# Editing a nanobody against a Rhabditida FABP domain-containing protein

The target, a FABP domain-containing protein from Rhabditida: MAEKKEYEFKWDGKEIKHRWDGFVKFGNASAVEMTGKNFDKWLKDAGVIDSKNITTTMTGIAFSKITGSKKKANFNETKDILAAVAEDRARKTKKDPQSK

The starting nanobody, numbered sequentially along its chain: EVQLVESGGGLVQPGGSLRLSCAASGFTFNDYEMSWVRQAPGKGLEWVSYIVQILGLINYADSVKGRFTISRDNSKNTLYLQMNSLRAEDTASYYCARIRFLKQKPDVWGQGTLVTVSS

All complexes described here are computer models, so every binding outcome is a prediction and not a measurement.

## Arginine 100 to alanine

With alanine replacing the binder's Arg100 in CDR3, predicted affinity falls. The edit removes a long, positively charged side chain, but neither design is placed reliably on the target, so no particular contact can be blamed. The starting sequence remains the current lead.

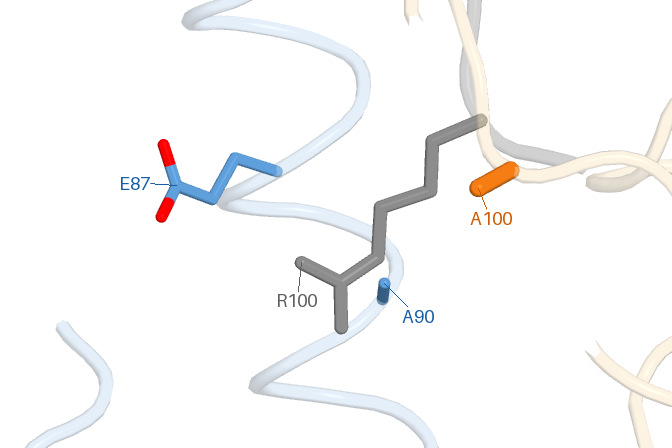
Arginine 100 to alanine near target Glu87 and Ala90, with the old side chain gray, the new one orange and target residues blue, as in all close-ups. The close-ups each come from a single predicted structure, whose polar contacts are dashed; the description keeps to bonds found in a majority of the models.

## Tyrosine 50 to glutamate

Putting glutamate at the binder's Tyr50 in CDR2 gives a poorer predicted binder. An aromatic ring gives way to a negative charge, though the pose is again too uncertain to show why that matters. Tyr50 stays.

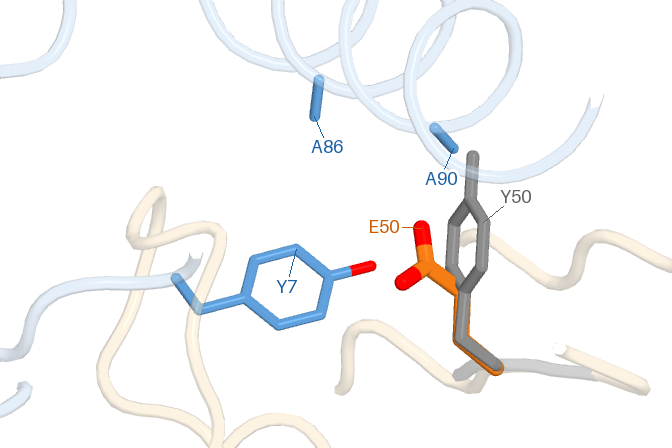
Tyrosine 50 to glutamate with target Tyr7, Ala86 and Ala90, the old binder overlaid on the new pose.

## Proline 106 to phenylalanine

Phenylalanine in place of Pro106 in the binder's CDR3 is expected to enhance affinity. The model now settles on a credible pose, with Phe106 resting against target loop residues Tyr7 and Phe9. Its broad ring plausibly suits these aromatic neighbors better than proline's compact one. This variant becomes the current lead.

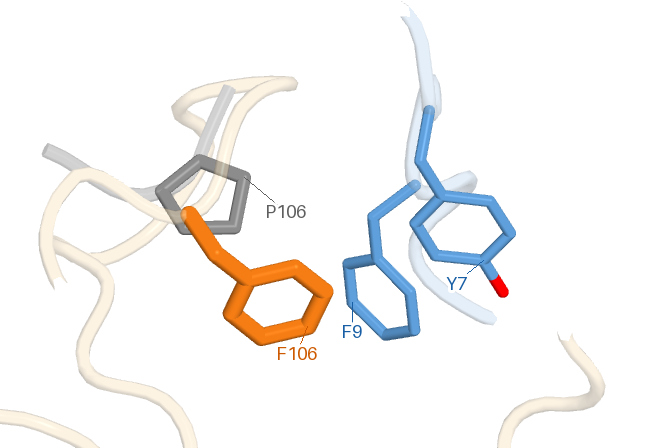
Proline 106 to phenylalanine beside target Tyr7 and Phe9.

## Isoleucine 99 to phenylalanine and leucine 102 to valine

When the binder's CDR3 takes both Phe99 and Val102, computed binding goes down. In the current lead, Ile99 lies against target Phe9 and Trp11, and Leu102 against target Lys79. The variant has no dependable pose. The larger ring might crowd its neighbors, or valine might fall short, but the effects cannot be separated. Neither edit is kept.

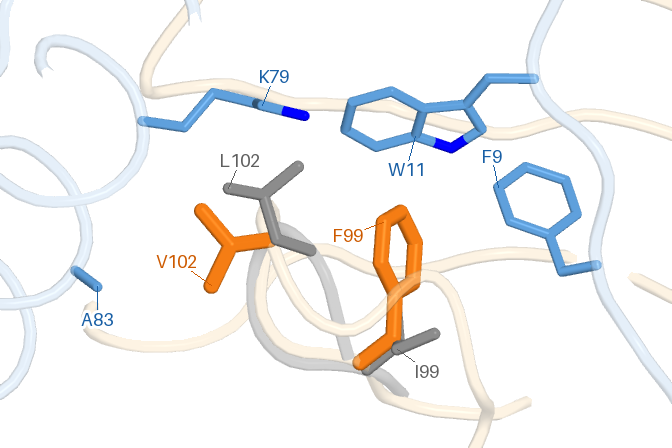
Isoleucine 99 to phenylalanine and leucine 102 to valine, with target Phe9, Trp11, Lys79 and Ala83.

## Glycine 56 to arginine

Arginine at the binder's Gly56 in CDR2 leaves predicted affinity about the same. The glycine backbone forms a hydrogen bond with target Arg19, whereas arginine only grazes target Arg19, Asp45 and Ala46. The added charge apparently finds no firm partner, and the current lead keeps glycine.

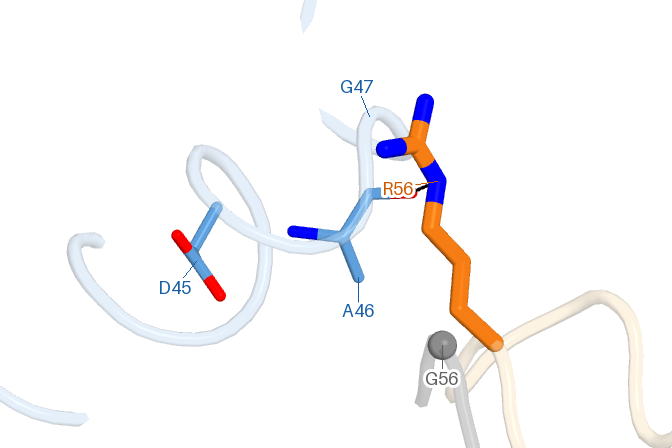
Glycine 56 to arginine near target Asp45, Ala46 and Gly47.

## Glycine 56 to arginine and lysine 105 to proline

Pairing Arg56 with proline at the binder's Lys105 in CDR3 makes predicted affinity fall sharply. Gly56 had bonded to target Arg19 and Lys105 had leaned on target Glu8, but now the whole pose is uncertain. Since Arg56 alone was neutral, suspicion falls on proline or the combination. Proline restricts the backbone and could distort CDR3. Both edits are dropped.

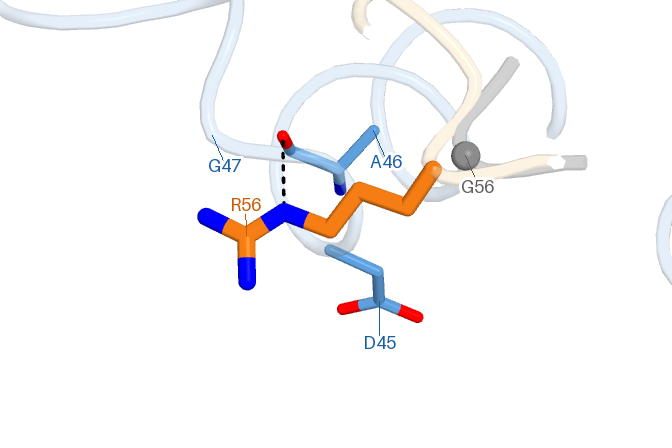
Glycine 56 to arginine, one edit of the pair, near target Asp45, Ala46 and Gly47.

## Lysine 103 to isoleucine

Isoleucine at the binder's Lys103 in CDR3 yields a much poorer predicted binder. Lys103 hydrogen-bonds through its backbone to target Trp11, while the variant cannot be positioned with confidence. Isoleucine could in principle make the same bond, so that contact does not explain the loss. Branching next to the backbone may disfavor the loop's shape. Lysine is retained.

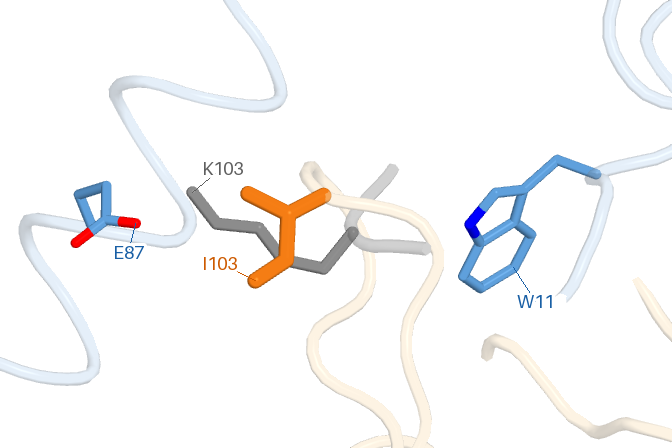
Lysine 103 to isoleucine with target Trp11 and Glu87, the variant overlaid on the earlier pose.

## Glutamine 104 to glutamate

Computed binding is essentially unchanged with glutamate replacing Gln104 in the binder's CDR3. Both residues make a backbone-to-backbone hydrogen bond with target Phe9. Glutamate also brings a negative charge close to target Glu8, at little apparent cost, which suggests the backbone matters more here than the side chain. The current lead keeps Gln104.

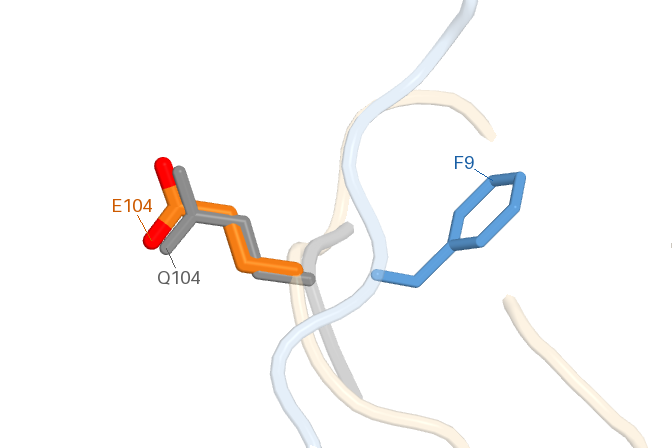
Glutamine 104 to glutamate beside target Phe9.

## Phenylalanine 101 to leucine and leucine 102 to asparagine

With Leu101 and Asn102 together in the binder's CDR3, predicted affinity rises. Phe101 touched target Trp11, Ile16 and Leu82, whereas leucine nestles against target Phe9, Trp11 and Ala83. Position 102 leaves target Lys79 for Ala83 and Glu87, and the asparagine amide hydrogen-bonds to that glutamate.

Elsewhere, binder Asp31 loses a salt bridge to target Arg89 but gains contact with Thr93, and binder Val37 reaches target Tyr7. A nonpolar residue facing the aromatics and a polar one facing the acid make chemical sense, though neither edit can be credited alone. Both enter the current lead.

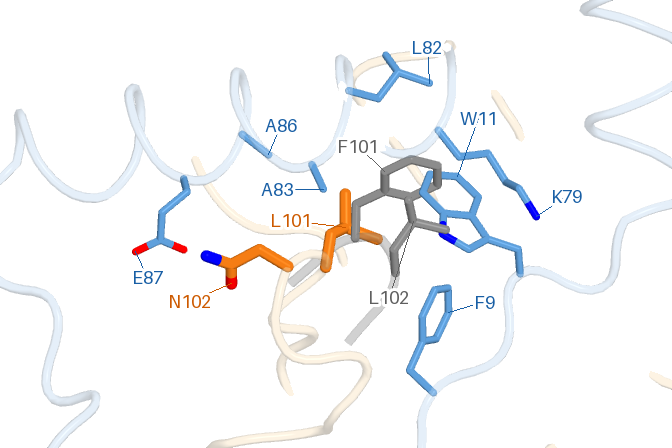
Phenylalanine 101 to leucine and leucine 102 to asparagine, with target Phe9, Trp11, Lys79, Leu82, Ala83, Ala86 and Glu87.

## Aspartate 31 to threonine

Threonine at the binder's Asp31 in CDR1 is expected to reduce affinity. Aspartate sits against target Arg89 and Thr93, with a backbone hydrogen bond to Arg89. Threonine merely brushes target Ala86 and Ala90, and binder Leu55 loses its backbone bond to target Trp42. A small acid probably fits better beside the positive arginine, and Asp31 stays.

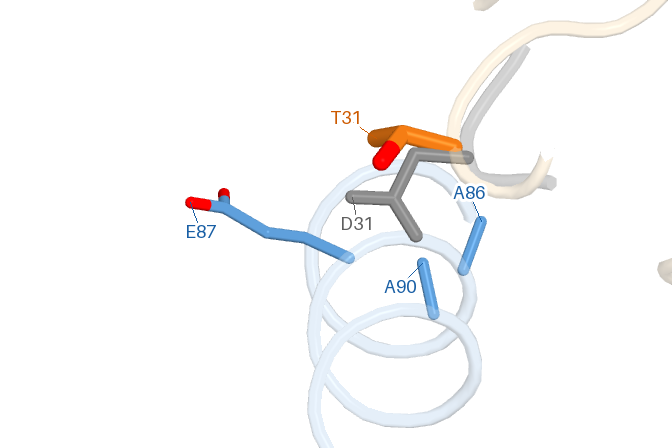
Aspartate 31 to threonine with target Ala86, Glu87 and Ala90, the old binder overlaid on the new pose.

## Glutamate 33 to aspartate and phenylalanine 106 to tryptophan

Combining Asp33 in the binder's CDR1 with Trp106 in CDR3 sends computed binding down steeply. The current lead has a salt bridge from Glu33 to target Arg89, and Phe106 against target Tyr7 and Phe9. No reliable pose survives the edits. Aspartate may be too short or tryptophan too bulky, and both are set aside.

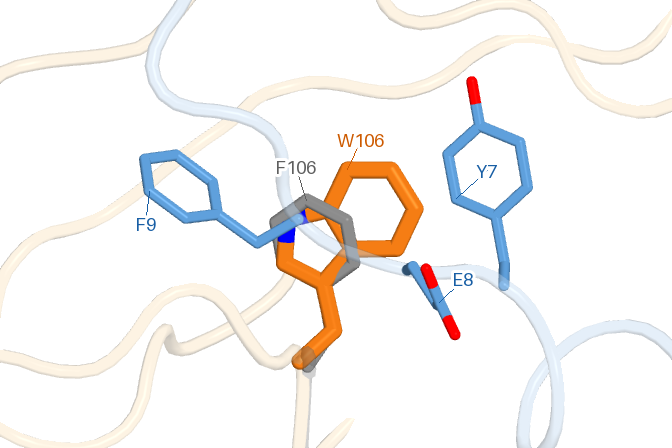
Phenylalanine 106 to tryptophan with target Tyr7, Glu8 and Phe9, the variant overlaid on the earlier pose.

## Isoleucine 99 to valine and asparagine 102 to leucine

Predicted affinity falls when the binder's CDR3 carries Val99 and returns to Leu102. Position 99 moves from target Phe9 to Trp11. Leu102 goes back to target Lys79, giving up asparagine's contact with Ala83 and hydrogen bond to Glu87. Leucine's side chain cannot form that bond, but valine may share the blame. The current lead is unchanged.

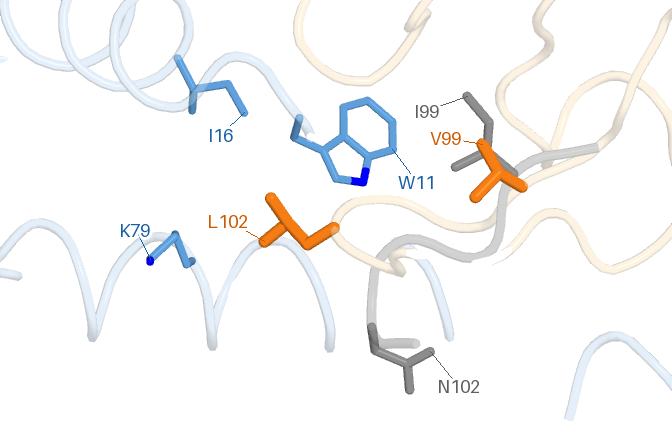
Isoleucine 99 to valine and asparagine 102 to leucine with target Trp11, Ile16 and Lys79, the old binder overlaid on the new pose.

## Aspartate 31 to tyrosine and phenylalanine 106 to tryptophan

The variant with binder Tyr31 and Trp106 is a far poorer predicted binder. Trp106 still meets target Tyr7 and Phe9, but position 31 leaves target Arg89 and Thr93 for Ile54, Val85 and Ala86. The binder shifts, breaking its Glu33 salt bridge to target Arg89 and its Gln39 hydrogen bond to target Glu3. Both Trp106 variants fare badly, yet each carries another edit, so tryptophan's own effect is unresolved. Neither change is adopted.

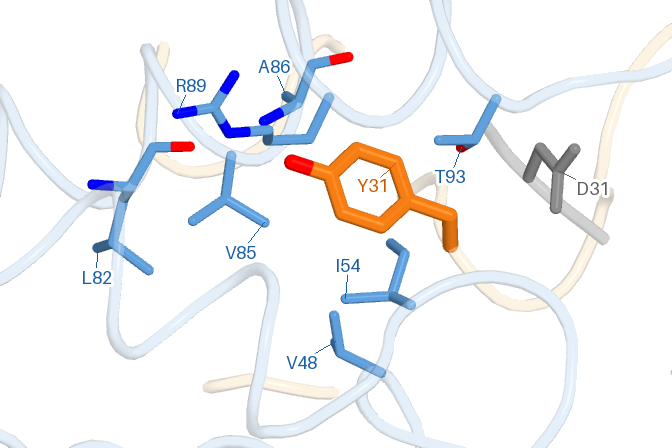
Aspartate 31 to tyrosine among target Val48, Ile54, Leu82, Val85, Ala86, Arg89 and Thr93.

## Tyrosine 50 to valine

With valine at the binder's Tyr50, computed binding goes down. Either side chain touches target Phe9, but nearby hydrogen bonds disappear: binder Leu55 to target Trp42, binder Gly56 to target Arg19, and binder Asn59 to target Asp12. The large ring may help seat CDR2, which would also fit the earlier glutamate result. Tyr50 remains.

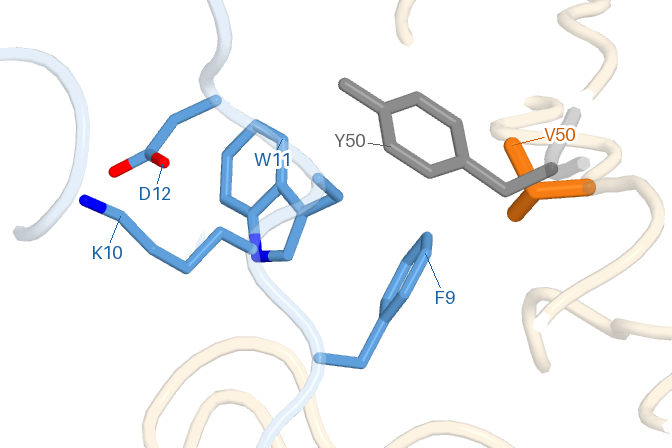
Tyrosine 50 to valine beside target Phe9, Lys10, Trp11 and Asp12.

## Isoleucine 54 to leucine

Replacing the binder's Ile54 in CDR2 with leucine makes predicted affinity rise substantially. Isoleucine touched the target's own Ile54, along with Val85 and Ala86. Leucine lies along the target helix at Leu82, Ala86 and Arg89. Binder Leu55 gains a backbone hydrogen bond to target Arg19, binder Leu101 reaches target Leu82, and binder Phe106 reaches target Glu8.

The two side chains are isomers, so shape is the likely cause: branching farther from the backbone may let the loop sit more snugly. Leu54 joins the current lead.

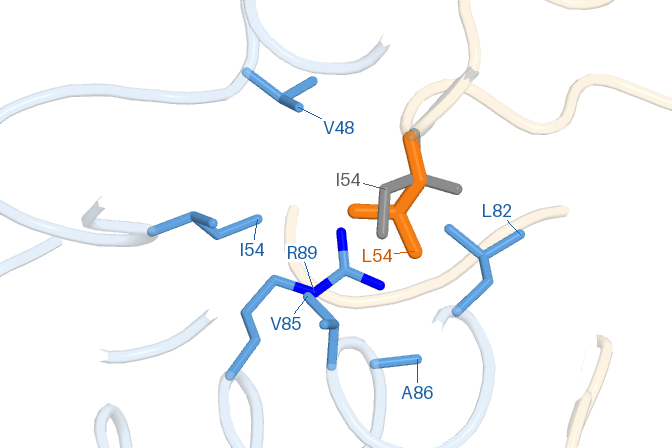
Isoleucine 54 to leucine among target Val48, Ile54, Leu82, Val85, Ala86 and Arg89.

## Glutamate 33 to leucine

Leucine at the binder's Glu33 is expected to reduce affinity greatly. An uncharged side chain cannot keep the salt bridge to target Arg89, and the pose becomes uncertain. This single edit suggests that the charge pair helps anchor the complex. Glu33 is kept.

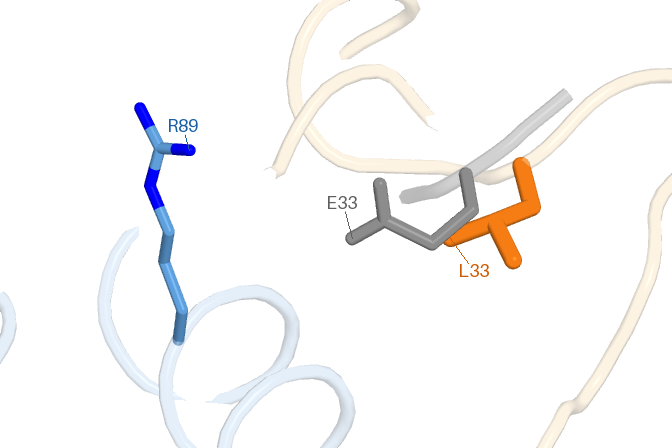
Glutamate 33 to leucine beside target Arg89.

## Isoleucine 99 to valine and glutamine 104 to lysine

Val99 together with Lys104 in the binder's CDR3 gives a poorer predicted binder. Position 99 still touches target Phe9, and position 104 keeps its backbone bond to the same residue. These contacts do not account for the decline, and the current lead stands.

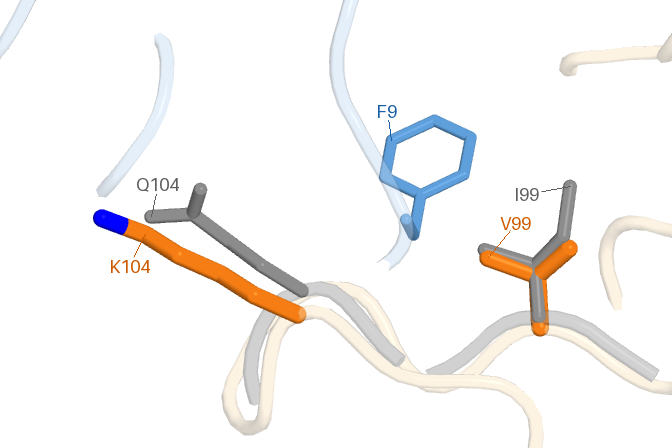
Isoleucine 99 to valine and glutamine 104 to lysine beside target Phe9.

## Isoleucine 99 to valine

With valine at the binder's Ile99 as the only edit, predicted affinity falls markedly. The side chain trades target Phe9 for Trp11 and the pose shifts. Binder Thr28 loses target Thr93, while binder Asp31 loses its hold on target Arg89. Isoleucine's extra carbon may provide a close fit that valine cannot. All the Val99 variants decline, though the contacts do not settle why the paired ones suffer less. Ile99 stays.

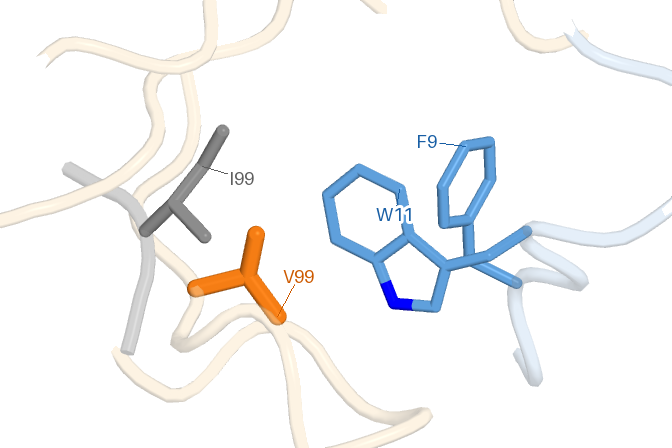
Isoleucine 99 to valine beside target Phe9 and Trp11.

## The resulting design

The best design overall carries proline 106 to phenylalanine, phenylalanine 101 to leucine, leucine 102 to asparagine and isoleucine 54 to leucine. It is a far better predicted binder than the starting nanobody, and its interface is modeled with confidence.

Its sequence: EVQLVESGGGLVQPGGSLRLSCAASGFTFNDYEMSWVRQAPGKGLEWVSYIVQLLGLINYADSVKGRFTISRDNSKNTLYLQMNSLRAEDTASYYCARIRLNKQKFDVWGQGTLVTVSS

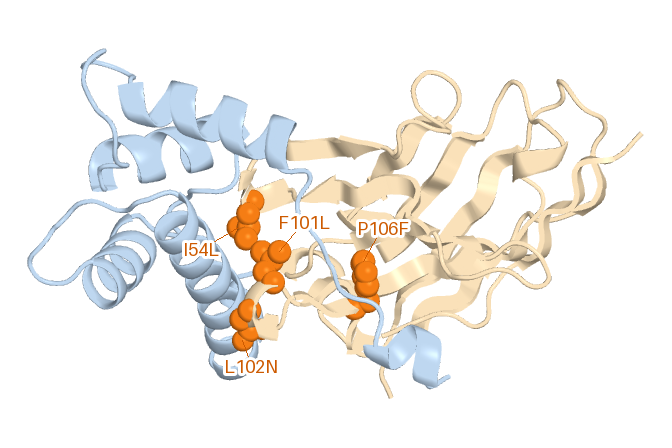
The final complex, with the target pale blue, the binder pale orange and side chains that differ from the start as orange spheres.

## What this target wants from a binder

The predictions favor nonpolar cover for the target's aromatic loop residues Tyr7, Phe9 and Trp11. The binder supplies this with rings at Phe106 and Tyr50 and aliphatic side chains at Ile99, Leu101, Val52 and Leu55. Its framework residues Val37, Leu45, Trp47 and Trp109 also gather around target Tyr7. Against the target helix bearing Leu82 and Ala86, the models prefer leucine to isoleucine at binder position 54.

That helix's charged residues call for polar partners. Target Arg89 forms a salt bridge with binder Glu33 and contacts binder Asp31, while target Glu87 forms one with binder Arg100 and contacts binder Asn102. Binder position 104 appears to work through its backbone and tolerates glutamate, and arginine at 56 adds no predicted benefit.

The predictions argue against removing the binder's charges at 31, 33, 100 or 103, replacing the ring at 50 with valine or glutamate, or shortening Ile99. Phe99, Pro105 and Trp106 also warrant caution, although each appears only alongside another edit.